Target, a NUDIX domain-containing protein from Methanomicrobiales: MPEKPFYLATSALIRDGSGKVLLLKRAADDPINPEKWDLPGGTLDPGETFDRALRREAREETGMRITLRHVAGAGELDLPTKRIAYLIMICDADGTEVDLSPEHEDYAWVDPGEAMAMDLSEQFRGLFLRREDIFR

Starting minibinder: MKTYEELLKELKELIEELKKMDLDEGAYEVYKSFKFMYEPIKKAYEKGLNISKEQAIANLRRLIKWTKEYIEEIK

Structure prediction before any mutation:
Amino acid sequence: MPEKPFYLATSALIRDGSGKVLLLKRAADDPINPEKWDLPGGTLDPGETFDRALRREAREETGMRITLRHVAGAGELDLPTKRIAYLIMICDADGTEVDLSPEHEDYAWVDPGEAMAMDLSEQFRGLFLRREDIFR
Amino acid sequence: MKTYEELLKELKELIEELKKMDLDEGAYEVYKSFKFMYEPIKKAYEKGLNISKEQAIANLRRLIKWTKEYIEEIK
């Protein structure tokens, strides 16, 4: 058999302007990483670019409009049926109100210490280690 | 219009340029992220997995743009 599918994805480090970023808690019924904490984001649709995907996912999952600043990180999720590479970008939001989609059951605005304590999905593990630049 | 191969080469050269700069800890992680993303785009397109040539080209253009902008930001 050829290699399993390899998807491109993107995730947003959305800053609130006070030293915090947004995390979303995956729903308990998610077949992948239930109740783990994620960044807003997802896989690219056919024909889509990273920036379009990032804006679309932020709007769909949080109701937010974002301004993309720069690349901050990358990660990988290696599942039995597929591999996903994540490009992670620092973004600024136009507010802090979160309108969650059904895919997530909770959200939190976290500072560096709180971020280090979160039970993150695998592709984001270690993202916040010695990364105070992410929060500024 | 640049070809896929020309864009891939351009991105690699920009990543090497970034590597040679005097990077603080945060900037070094950004460099590693660009370096990391080079291979997944290649694999997704060249192995016939799940993206078209056009999507690969468009996303290489985005990575090139962001690498250039980042280099200018930290100069």

All structures and binding effects here were computed, not measured, and may be mistaken.

## Mutant 1

E25P/M37L/N50D scored far below the starting design, which remained the template. Proline lost the salt bridge to target R130, the shorter leucine no longer reached target F50 and A85, and aspartate dropped a hydrogen bond to the target's F6 backbone. Any of these losses could have mattered.

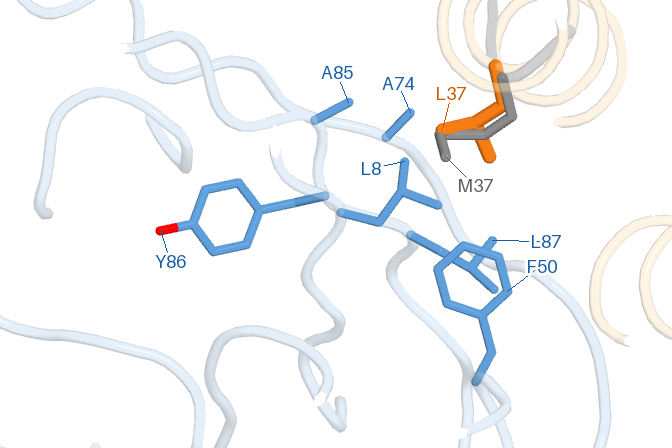
M37L (old side chain gray, new orange) beside target F50, A74, A85 and L87 (blue). Here and below, any dashes link polar atoms that lie close in one sampled model; some don't hold up in repeat predictions, and the text doesn't count them.

## Mutant 2

L49Q/Q55V/L63I was predicted to bind worse. Binder Q55, on helix 3, had hydrogen-bonded to the backbone of target loop residues D45, G47 and E48. A valine side chain cannot do that, which probably contributed. Binder Q49 traded target F6 for Y7, while I63 kept leucine's partners.

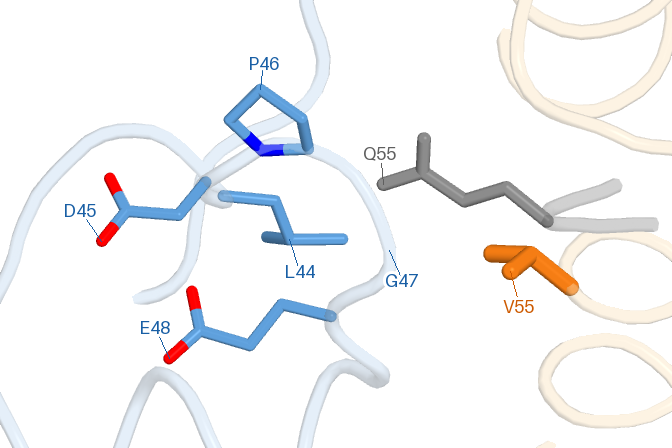
Q55V next to the target loop from L44 to E48.

## Mutant 3

S33R/F36L/M37L, all on helix 2, was predicted to impair binding severely. The small binder S33 had lain against target G73 and hydrogen-bonded to the A74 backbone. That bond disappeared, position 36 lost steady contact and the binder shifted, perhaps because arginine needed more room than this strand allowed.

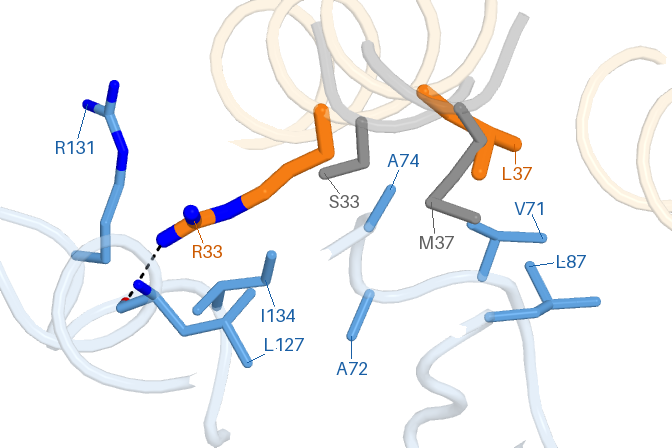
S33R/M37L near target A72, A74, L87 and I134, with the old binder superimposed on the new pose.

## Mutant 4

By the score, K47T/A58I/N59D was far inferior. Binder I58 gained contact with target T49, but D59 kept only one of asparagine's two backbone hydrogen bonds, losing target E48. Aspartate lacks the amide donor and brings negative charge to an acidic loop, a plausible but untested cause.

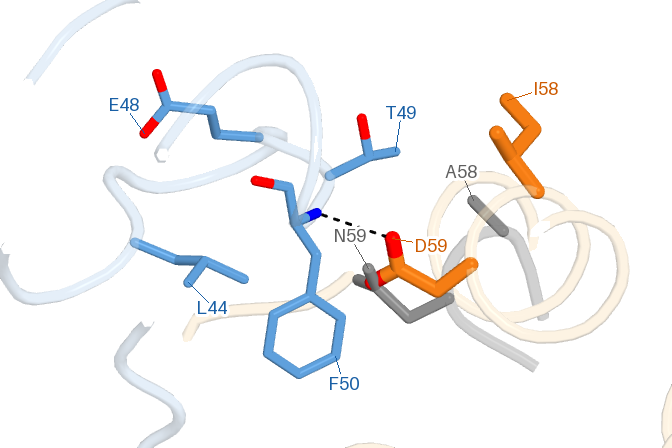
N59D/A58I alongside target E48, T49 and F50.

## Mutant 5

E25D was predicted to be harmless but was not adopted. The shorter acid lost the salt bridge to target R130, suggesting that this pairing contributed little.

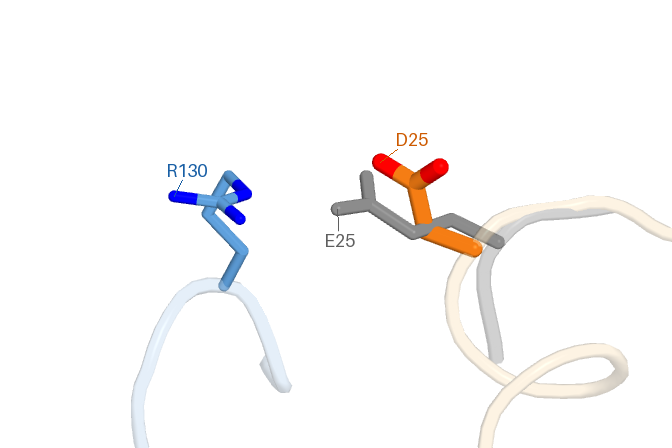
E25D and target R130.

## Mutant 6

S33M/A44F/W66Q scored far below the template. The binder could not be placed reliably, so its new contacts were unknown. Its W66 had covered target F50, D51, V71, L87 and M89; removing that ring from a mostly hydrophobic patch may have hurt, as may the added bulk at 33 or 44.

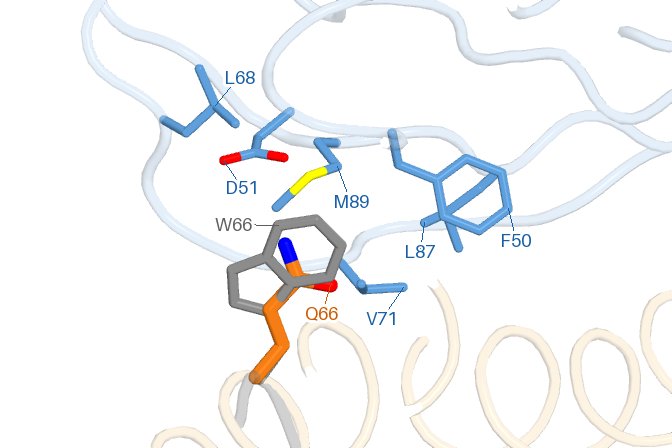
W66Q overlaid on the earlier pose, among target F50, V71, L87 and M89.

## Mutant 7

E29R/S33I/N59M was predicted to bind far worse, again with no dependable placement. Judging from the old contacts, arginine would have faced target R131, a like charge, while isoleucine and methionine removed groups that had hydrogen-bonded to the target backbone.

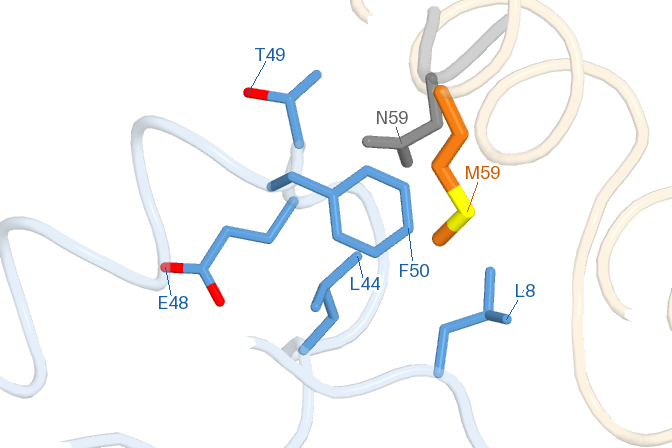
N59M overlaid on the earlier pose, near target E48, T49 and F50.

## Mutant 8

I41L/L49F/R62Y was predicted to be harmful. Tyrosine exchanged the salt bridge to target D51 for a hydrogen bond, and binder L41 only grazed target L8. Phenylalanine added contact with target P5, apparently too little to compensate.

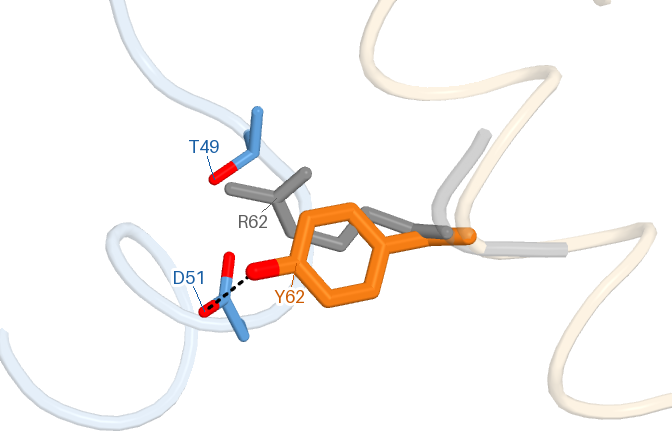
R62Y facing target T49 and D51.

## Mutant 9

K43E was predicted to improve binding and became the template. On helix 2, lysine had rested on target F6 with its positive charge near target R83. Glutamate gave up the F6 contact but formed a salt bridge with R83. Turning repulsion into attraction was the likely benefit of this single replacement.

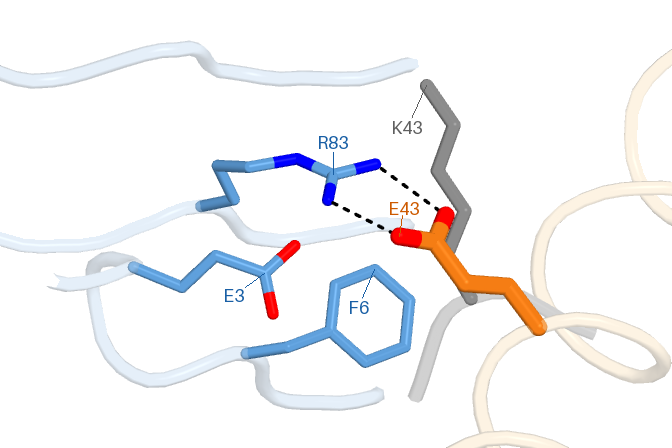
K43E with target E3, F6 and R83.

## Mutant 10

M37Y/P40A/N50T scored above the K43E template, and all three replacements were carried forward. Tyrosine kept methionine's contacts with target F50 and L87, exchanged A85 for L8 and Y86, and hydrogen-bonded to the A9 backbone. An aromatic ring suits such a hydrophobic stretch of sheet.

Binder A40 retained target F6 but lost A85. In the binder's loop, T50 preserved the bond to the target's F6 backbone while touching P5, F6 and Y7. The gain could not be assigned to any one replacement.

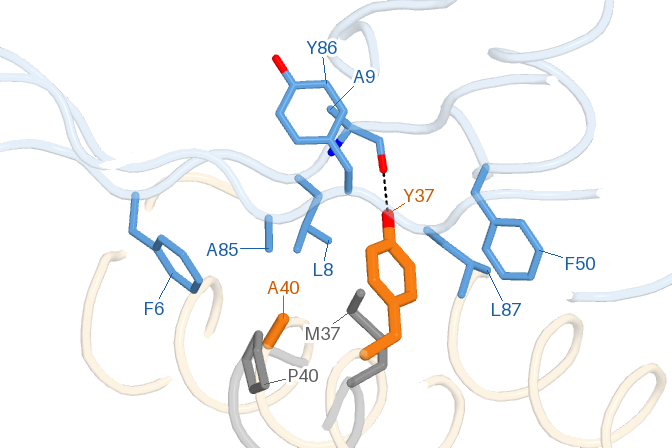
M37Y/P40A against target F6, L8, A9, F50, Y86 and L87.

## Mutant 11

E29D scored level with the new template and was not kept. Glutamate had leaned on target R131; aspartate added salt bridges to both R130 and R131. As in mutant 5, charge pairing with this loop seemed to count for little.

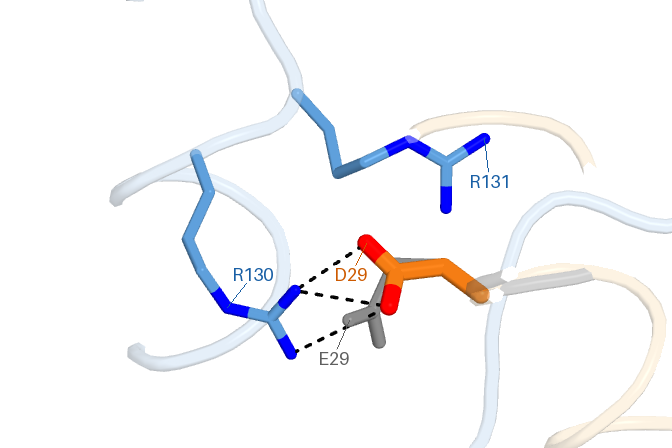
E29D beside target R130 and R131.

## Mutant 12

G26L/F36K/Y37F left predicted binding about the same, so the template stood. Binder F37 kept tyrosine's packing without the hydrogen bond to target A9, hinting that the ring mattered more than the hydroxyl. Offsetting effects were possible, though: binder L26 settled against target R131 and D133, while binder K36 held target A74 and G75 but lost A85.

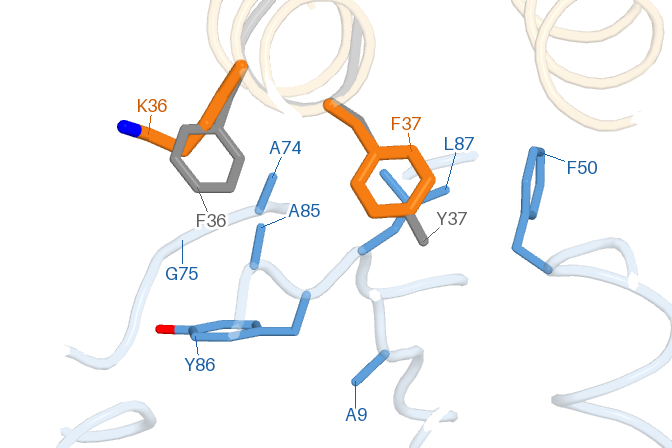
Y37F/F36K near target A9, F50, A74, G75 and L87.

## Mutant 13

G26A was predicted to be neutral and was left out. Like glycine, alanine merely brushed target R131 and D133, so the extra methyl had little to engage.

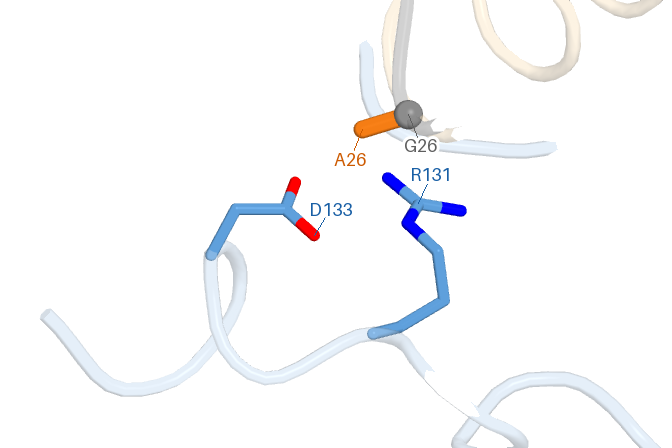
G26A opposite target R131 and D133.

## Mutant 14

S33N/E43A/Q55W was far inferior by the score and gave no reliable complex. Alanine could not form the salt bridge to target R83, tryptophan was unlikely to reproduce glutamine's bonds to the target loop, and binder position 33 grew larger. Their separate costs were unresolved.

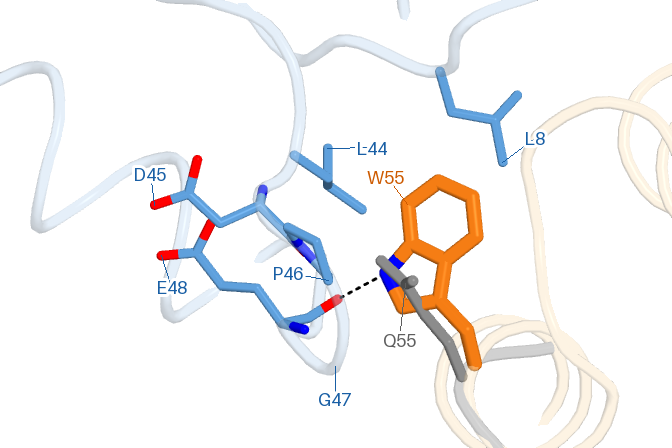
Q55W by target L8 and the L44 to E48 loop.

## Mutant 15

A44I scored about the same as the template and was not retained. Alanine had touched target L8, and isoleucine reached F6 and Y7 too. The contacts did not explain why this brought no gain.

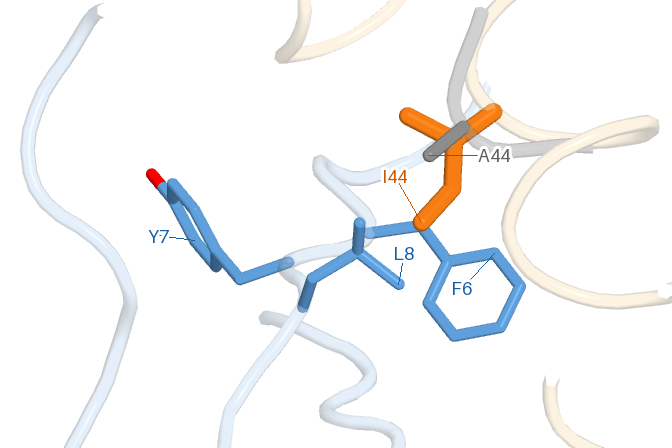
A44I against target F6, Y7 and L8.

## Mutant 16

N59T was predicted to be harmless, though the template kept asparagine. Threonine rested on target F50 without the hydrogen bonds to the E48 and F50 backbone. Those bonds thus looked dispensable, so mutant 4 more likely suffered from aspartate's charge or its other replacements.

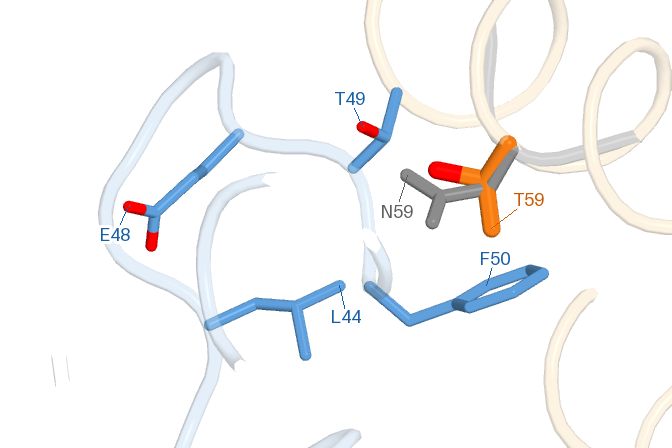
N59T near target E48, T49 and F50.

## Mutant 17

F36H/A40T/E73Q was predicted to bind much worse. Histidine lost target G75 and A85 but hydrogen-bonded to E76, threonine extended from target F6 to L8 and A85, and binder Q73 hardly met the target. Placing two more polar side chains on a largely nonpolar surface may have been costly, though binder K36 was tolerated in mutant 12.

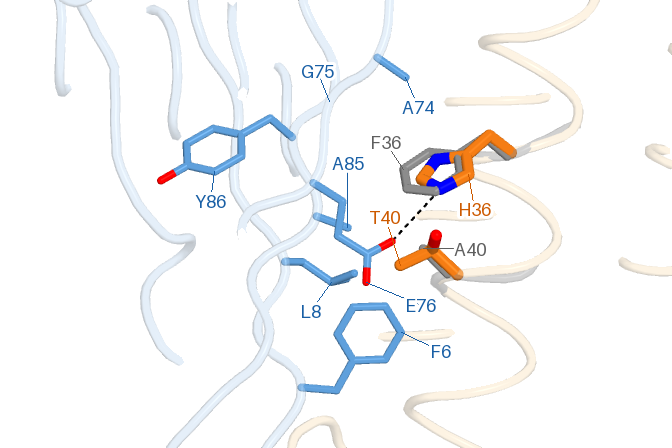
F36H/A40T over target F6, L8, A74, E76 and A85.

## Mutant 18

S33T/A44M/W66L scored below the template. Leucine kept target F50 and M89 but lost L68, R69, H70 and tryptophan's hydrogen bond to D51. That loss was the likeliest cause, since binder T33 preserved the bond to target A74 and binder M44 made the same contacts as the neutral I44.

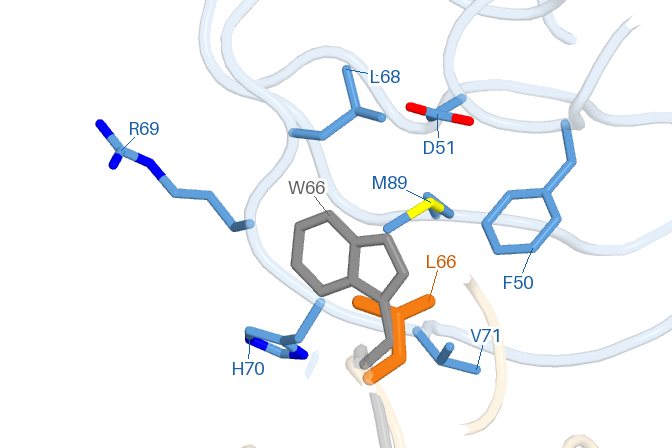
W66L among target F50, D51, L68, H70 and M89.

## Mutant 19

E43D made no appreciable difference to predicted binding, and glutamate stayed. Aspartate touched target F6 but did not bridge to R83. This suggested that K43E had helped mainly by replacing an unfavorable positive charge, rather than through one particular salt bridge.

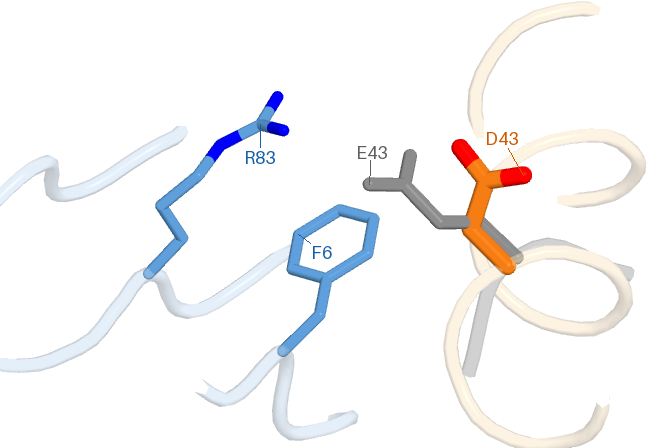
E43D with target F6 and R83.

## The final design and what the target wants

The best design was mutant 10, which carried M37Y/P40A/K43E/N50T and was predicted to bind far better than the start: MKTYEELLKELKELIEELKKMDLDEGAYEVYKSFKFYYEAIKEAYEKGLTISKEQAIANLRRLIKWTKEYIEEIK

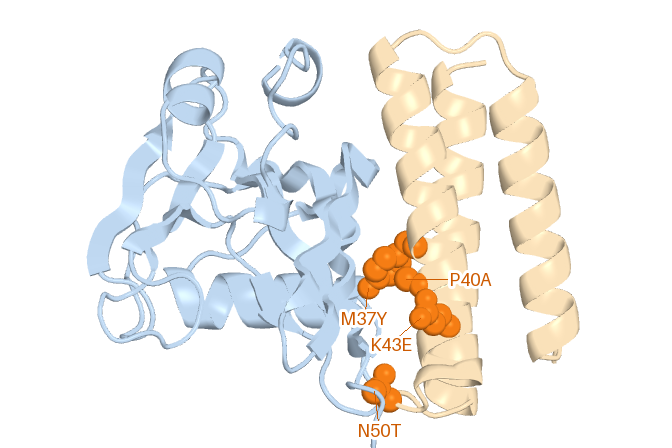
The final complex, with the target pale blue, the binder pale orange and its replaced side chains as orange spheres.

On binder helix 2, the predictions favored an aromatic ring at 37 against target L8, F50, Y86 and L87, accompanied by alanine at binder 40 and threonine at loop position 50. An acid at binder 43, near target R83, was the only gain isolated by a single replacement. Serine at binder 33 suited the close approach to target G73 and A74.

On helix 3, they favored keeping binder Q55 for hydrogen bonds to the target loop backbone, R62 for pairing with target D51, and binder W66 for covering the patch around target F50 and M89. Binder positions 25, 26, 29 and 44 tolerated the single replacements tried, as did 59 with threonine, but extra contacts there brought no predicted benefit.

The predictions argued against lysine at binder 43 and, less certainly because these came only in combinations, against bulk at 33, leucine at 37, aspartate at 59, more polar residues at 36 and 40 together, and giving up Q55, R62 or W66.